The target is small ribosomal subunit protein bS6 from a Chloroflexota bacterium: MRDYELVFIAKPSLSDEEVEALTQRVSQLIANNGGEVAEVKPWGRKRLAYAIGDAREGHYVEVRFKMSPAATAELERGLKLTEDIIRYLFTKVGE

The starting design is a 75-residue minibinder: GNIEVFAFEVDGKRALIIIEDGEANPPAFISEMDREQLEYNIKKLEEYLKYVEDEEEREETREDIEEAKRLLEQQ

Predicted structure:
Amino acid sequence: MRDYELVFIAKPSLSDEEVEALTQRVSQLIANNGGEVAEVKPWGRKRLAYAIGDAREGHYVEVRFKMSPAATAELERGLKLTEDIIRYLFTKVGE
Amino acid sequence: GNIEVFAFEVDGKRALIIIEDGEANPPAFISEMDREQLEYNIKKLEEYLKYVEDEEEREETREDIEEAKRLLEQQ
């Protein structure tokens, strides 16, 4: 199990409650791949310095989690299939 | 305003998120930035460099600026 940090950007059209629900779905996706969420930090709504498609804003959410490296490819596939996530990036935590 | 820089490294590539006054760039690898993105990041990193105190972070910031400028000249 390794420590990871994920930042994802949700569509601006989502309410705060919808972003929370989306974050719970991401947490479930991590759990379904044998991972464990350690911390969720919503960064809030941010204006984008440059657009993602038609979006000029987005909700940034940071998620720290533990997962087997072997499962990260399947996690990424699930994130790509999540319509309300317009951008994401995760990396191993460099300690 | 106050600039915050978050750096991520995936397989030897660096990606940045720069936040200033409620504005943030989408995460992007420096090696994949287009001209507008390179110009934006150079501007913000040069401003950030004016007040970041940690020497390792200063060196990393300078290296990111140099790489972005090199890529911009190749455009």
């Amino acid at each position: 199990m390794r420590d990871y940090e994920l930042v994802f950007i949700a569509k601006p059209s989502l309410s705060d409650e919808e972003v929370e629900a989306l974050t719970q779905r991401v947490s479930q996706l991590i759990a379904n791949n044998g991972g464990e969420v350690a911390e969720v930090k919503p960064w809030g709504r941010k204006r984008l310095a440059y657009a993602i498609g038609d979006a000029r804003e987005g909700h940034y959410v940071e998620v720290r989690f533990k997962m087997s490296p072997a499962a990260t490819a399947e996690l990424e596939r699930g994130l790509k299939l999540t319509e309300d996530i317009i951008r994401y990036l995760f990396t191993k935590v460099g300690e | 305003g106050n600039i915050e820089v978050f750096a991520f490294e995936v397989d030897g590539k660096r990606a940045l998120i720069i936040i200033e006054d409620g504005e943030a760039n989408p995460p992007a690898f420096i090696s994949e930035m287009d001209r507008e993105q390179l110009e934006y990041n150079i501007k913000k990193l040069e401003e950030y460099l004016k007040y970041v105190e940690d020497e390792e972070e200063r060196e990393e910031t300078r290296e990111d600026i140099e790489e972005a400028k090199r890529l911009l000249e190749q455009q």

The site spans a face of the target's β-sheet and an adjoining loop. On the sheet, target Val7, Trp43 and Leu89 offer a hydrophobic surface to the binder's first two strands, which carry Phe6, Phe8, Val10, Ile17 and Ile19. The binder loop from Gly22 to Phe29 forms backbone hydrogen bonds with target Arg47 and Ala49, then passes target Tyr50 and Arg87. Gln37 and Tyr40, on the binder's first helix, also meet Tyr50.

All structures and changes in binding described here are computed predictions, untested by experiment. Each candidate is made from, and compared with, the best design so far, called the incumbent.

Candidate 1, E9D + V10M + E23R, is a far poorer predicted binder than the starting design. In the incumbent, binder Glu9 hydrogen-bonds through its backbone to target Thr91, Val10 touches target Leu89, and Glu23 lies against target Arg47 and Ala49. The candidate cannot be placed reliably on the target. An arginine beside Arg47 may be repelled, but the three replacements cannot be judged separately.

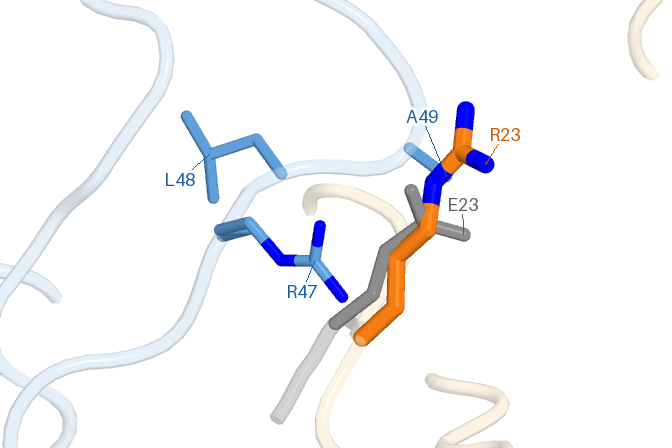
E23R is shown near target Arg47, Leu48 and Ala49, with the old side chain in gray, the new one in orange and the target residues in blue. These views use one predicted model apiece and draw its polar contacts as dashes; the text goes by what most predictions agree on, which may be fewer bonds.

Candidate 2, P27E, is predicted to be very harmful. Pro27 in the binder loop rests against target Arg87 and Leu89, and its backbone hydrogen-bonds to Arg87. With glutamate there, no dependable complex emerges. Although glutamate could in principle pair with arginine, proline's rigidity and nonpolar ring probably matter more here.

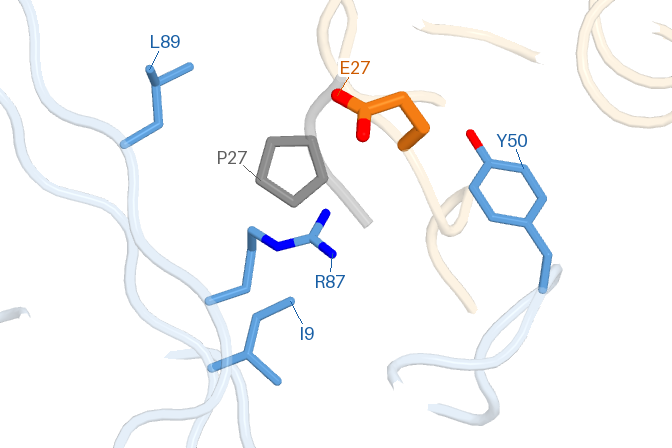
P27E is overlaid on the earlier design's pose, beside target Ile9, Tyr50, Arg87 and Leu89.

Candidate 3 combines F8K + I17R + G22Y and is a much poorer predicted binder. The binder's strand residues Phe8 and Ile17 both cover target Val7, while its loop residue Gly22 pairs backbone to backbone with target Arg47. The new arrangement is uncertain. Placing two positive charges on a largely hydrophobic surface is a plausible cost, as is losing glycine's backbone freedom.

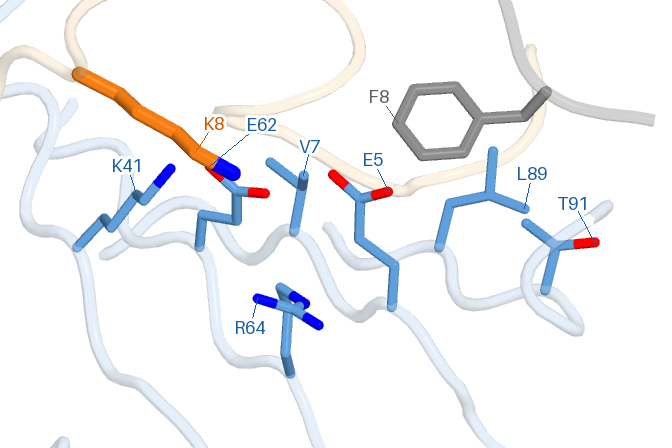
F8K is superimposed on the earlier pose, among target residues including Glu5, Val7, Leu89 and Thr91.

In candidate 4, I19S is predicted to be harmful. Ile19, on the binder's second strand, leans on target Trp43. Serine gives up that contact and hydrogen-bonds to target Lys46, which in turn loses its packing with binder Ala24. A new hydrogen bond, which must compete with water, apparently does not repay the lost nonpolar contact.

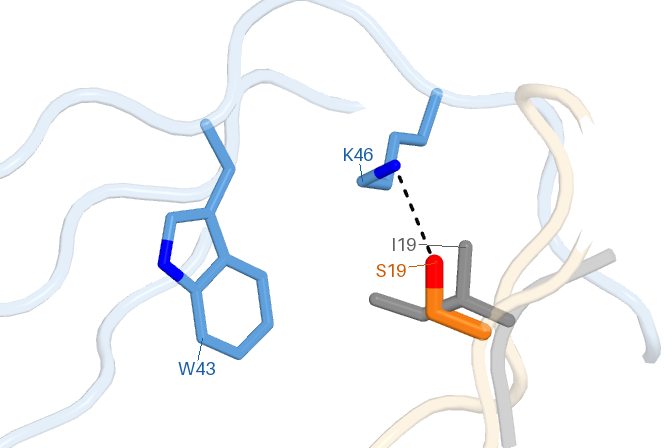
I19S appears with target Trp43 and Lys46.

Candidate 5, F6M, is a poorer predicted binder. Phe6, on the binder's first strand, also meets target Trp43, but the methionine variant has no trustworthy placement. Since both side chains are hydrophobic, the result suggests that shape matters: a flat ring may suit the tryptophan better than a flexible chain.

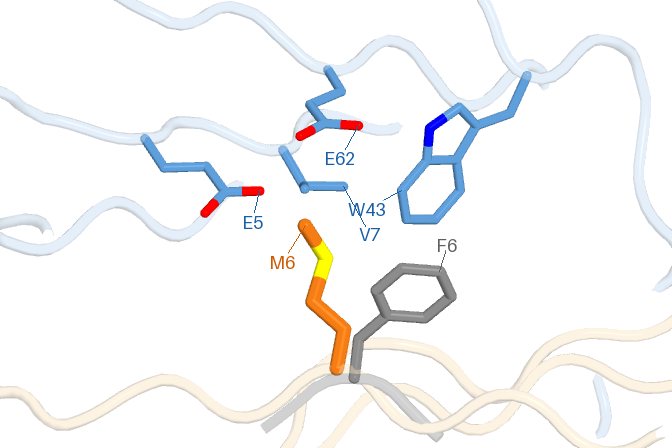
F6M is drawn with target Glu5, Val7, Trp43 and Glu62.

For candidate 6, N25I + P26F + Q37D is predicted to be strongly harmful. All three original binder residues touch target Tyr50. In the loop, Asn25 also hydrogen-bonds to it and Pro26 reaches target Ile52, while Gln37 approaches from the helix. The candidate's contacts cannot be assigned with confidence. Rebuilding so much around one tyrosine may spoil the fit, though no single replacement can be blamed.

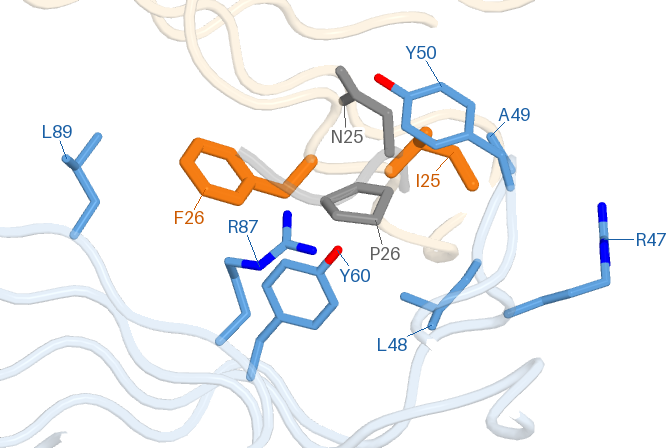
P26F and N25I are laid onto the earlier pose, near target residues including Ala49, Tyr50, Tyr60 and Arg87.

Candidate 7, F8G, is a poorer predicted binder. From the binder's first strand, Phe8 spans target Glu5, Val7, Leu89 and Thr91. Without its side chain, the binder finds no well-defined position. Glycine probably leaves a gap in the interface, and it also tends to destabilize β-strands.

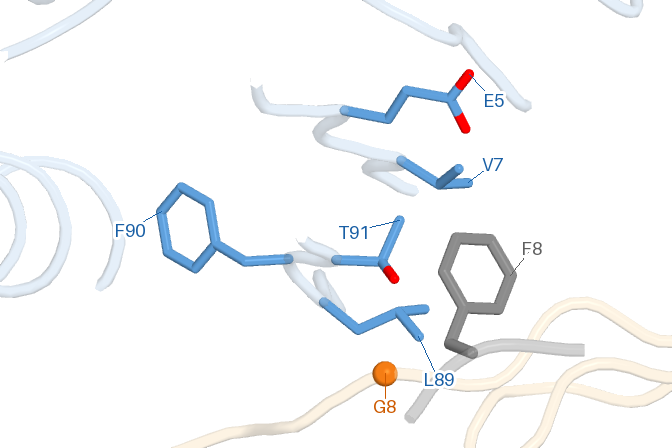
F8G is shown against target Glu5, Val7, Leu89, Phe90 and Thr91.

The replacement in candidate 8, Q37R, is predicted to be harmful. Binder Gln37 lies against target Tyr50, and with arginine in this helix position the complex becomes uncertain. The extra length or positive charge may be unwelcome, but the contacts do not settle the cause.

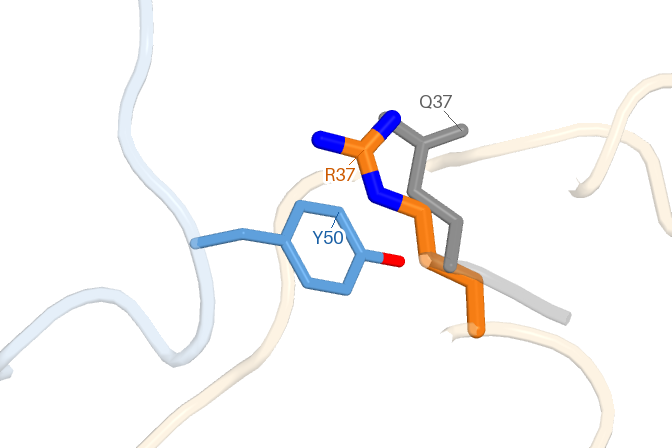
Q37R is shown beside target Tyr50.

Candidate 9, A15P, is a poorer predicted binder. Ala15, on the binder's second strand, only grazes target Leu89, whereas proline packs against it. Binder Ile19 also gains contact with target Lys46, and the backbone of binder Ala24 gains a hydrogen bond to target Tyr60. These gains do not explain the outcome. The cost may lie within the binder, since proline lacks a backbone NH and fits poorly in most strands.

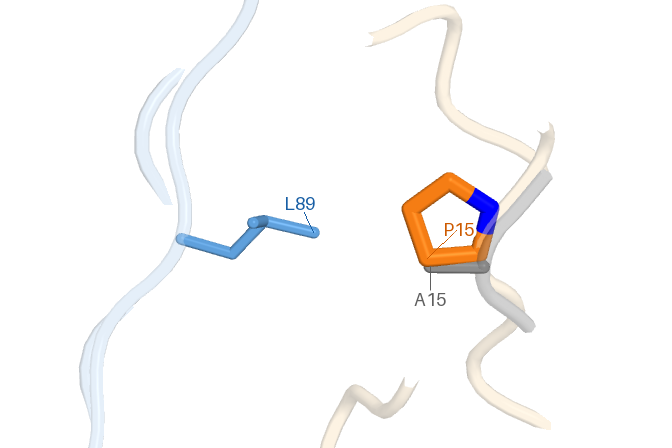
A15P appears next to target Leu89.

In candidate 10, F8Y is predicted to be helpful. Tyrosine keeps the strand position's contacts with target Glu5, Leu89 and Thr91, though not with Val7. Nearby, binder Val10 gains contact with target Thr91, and binder Ala15 with target Leu89. A ring with a polar tip may suit a patch that mixes polar and nonpolar groups, or the benefit may come from the neighbors' adjustment. This candidate replaces the starting design as the incumbent.

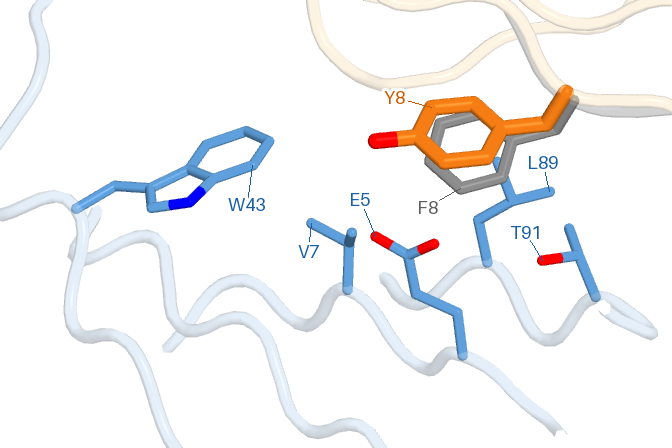
F8Y is drawn with target Glu5, Val7, Trp43, Leu89 and Thr91.

Candidate 11 adds A28Y and is a better predicted binder. Ala28 in the binder loop scarcely reaches target Tyr50. Tyrosine lies against target Tyr50 and Arg87 and hydrogen-bonds to the backbone of target Ala51. Elsewhere, binder Val10 shifts from target Thr91 to Leu89 and binder Ile17 gains target Tyr60, while binder Ala15 and Pro27 lose touch with target Leu89 and Ile9, respectively. A larger side chain may make use of space that alanine leaves empty. The incumbent now carries F8Y + A28Y.

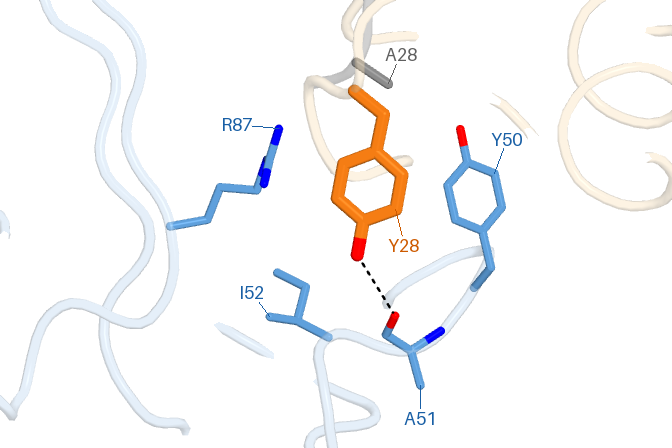
A28Y is shown with target Tyr50, Ala51, Ile52 and Arg87.

Candidate 12, Y28L, is predicted to be harmless, with about the same standing as the incumbent. Leucine only brushes target Tyr50 and lacks tyrosine's contacts with target Arg87 and Ala51, while binder Pro26 gains contact with target Leu48. Tyrosine's particular interactions therefore seem dispensable. Both larger residues may help the loop settle, although the contacts do not establish this. The incumbent keeps Tyr28.

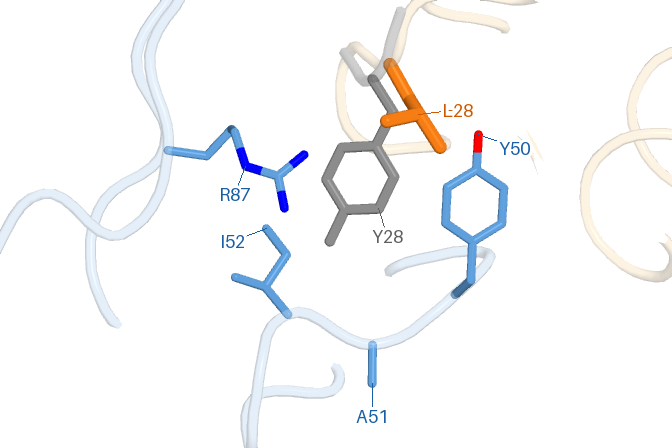
Y28L appears among target Tyr50, Ala51, Ile52 and Arg87.

With A24I, candidate 13 is a far poorer predicted binder. Binder Ala24 sits against target Lys46 and Tyr60, and its backbone hydrogen-bonds to those of target Arg47 and Ala49. The isoleucine variant yields no reliable complex. Backbone pairing holds the chains close together, so a bulky, β-branched side chain probably cannot fit where a methyl group does.

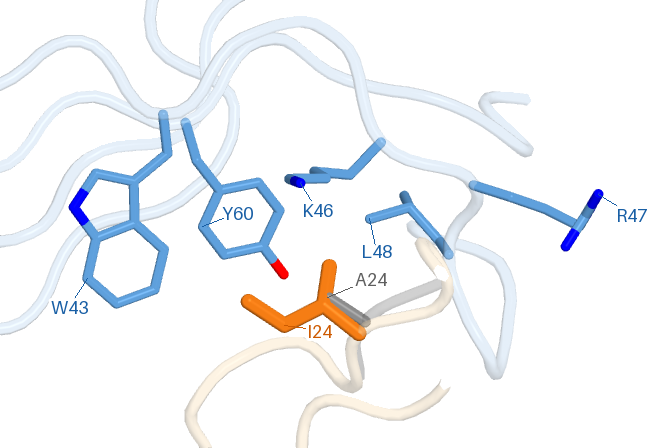
A24I is drawn with target Trp43, Lys46, Arg47, Leu48 and Tyr60.

Candidate 14, E9L + A24N + N41R, is predicted to be very harmful. In the incumbent, the backbone of binder Glu9 bonds to target Thr91, binder Ala24 pairs with the target backbone, and Asn41 on the binder helix hydrogen-bonds to target Tyr50. How the candidate would sit is unclear. Crowding at binder position 24 would agree with the isoleucine result, but the other two replacements may contribute.

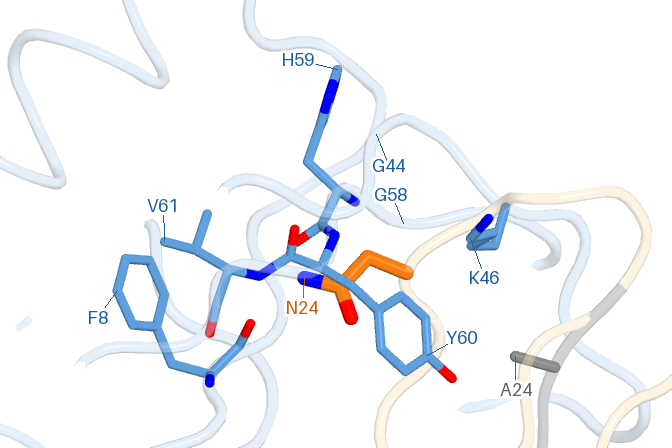
A24N is overlaid on the earlier pose, with target residues including Gly44, Lys46, His59 and Tyr60.

Candidate 15, F6H + E9S + V10T, is a better predicted binder. All three replacements lie on the binder's first strand. His6 keeps a flat ring against target Trp43, as phenylalanine did. Ser9 loses the backbone hydrogen bond to target Thr91 and only skims target Lys92. Thr10 trades valine's contact with target Leu89 for one with Thr91, and hydrogen-bonds to the backbone of Lys92.

The effects spread further. Binder Asp11 gains a salt bridge with target Lys92, binder Ala15 regains target Leu89, and the backbone of binder Ala24 bonds to target Tyr60. Binder Ile19 loses contact with target Lys46, and binder Tyr28 loses its hydrogen bond to target Ala51. The polar contacts around Lys92 are a plausible source of the gain, but the credit belongs to the three replacements as a set. All are carried into the new incumbent.

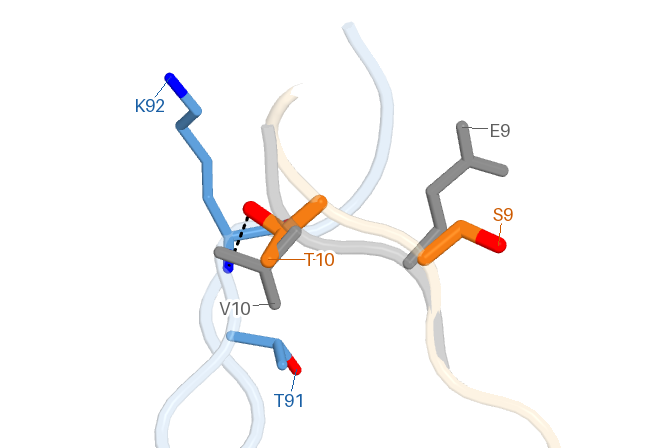
V10T and E9S are shown near target Thr91 and Lys92, with the old binder laid onto the new pose.

In candidate 16, Y8F + A24I + Y28G is predicted to be severely harmful. In the incumbent, binder Tyr8 covers target Glu5, Val7 and Leu89, binder Ala24 bonds to target Arg47, Ala49 and Tyr60, and binder Tyr28 meets target Tyr50 and Arg87. No convincing placement is found for the candidate. It removes two tyrosines that were each predicted to help and repeats a replacement predicted to be very harmful alone, so several costs may combine. The incumbent stands.

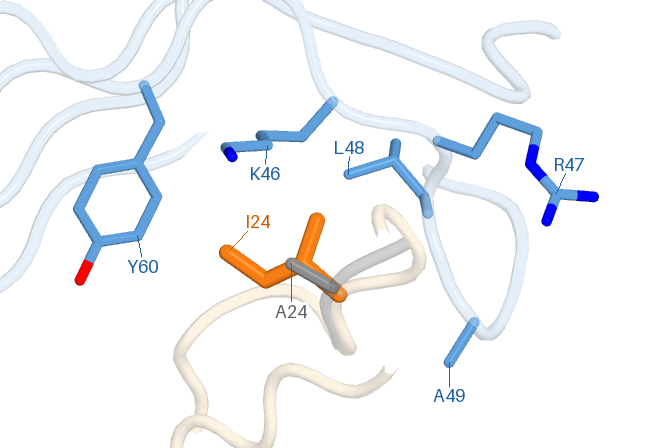
A24I is shown beside target Lys46, Arg47, Leu48, Ala49 and Tyr60.

The best design overall is candidate 15, a far better predicted binder than the starting design, with a confidently modelled interface. It carries F6H + F8Y + E9S + V10T + A28Y and has this sequence: GNIEVHAYSTDGKRALIIIEDGEANPPYFISEMDREQLEYNIKKLEEYLKYVEDEEEREETREDIEEAKRLLEQQ

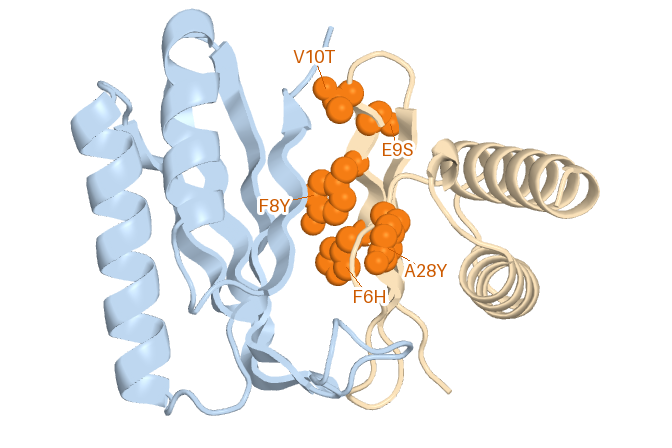
The final complex has the target in pale blue and the binder in pale orange, with side chains that differ from the start as orange spheres.

Against this target, the predictions favor a binder that covers the sheet with rings and nonpolar side chains while pairing a loop with the target backbone. On the binder strands, they favor a ring at position 6 and isoleucine at 19 against target Trp43, with Ile17 retained beside them. At binder position 8, over target Glu5, Val7 and Leu89, they favor an aromatic residue, tyrosine more than phenylalanine. Near target Thr91 and Lys92, polar binder residues such as Thr10 and Asp11 fit well, though that evidence comes from a combined change.

In the binder loop, the predictions favor a small alanine at 24, where the backbone meets target Arg47 and Ala49, and proline at 27 against target Arg87 and Leu89. Binder position 28 does better with more bulk than alanine, and tyrosine and leucine serve about equally. Around target Tyr50, the best design retains binder Asn25, Pro26, Gln37 and Tyr40. The changes to avoid in the binder, by these predictions, are added bulk at 24, loss of the ring at 6 or 8, proline in the strand at 15, glutamate at 27, arginine at 37, and trading the nonpolar contact at 19 for a serine hydrogen bond.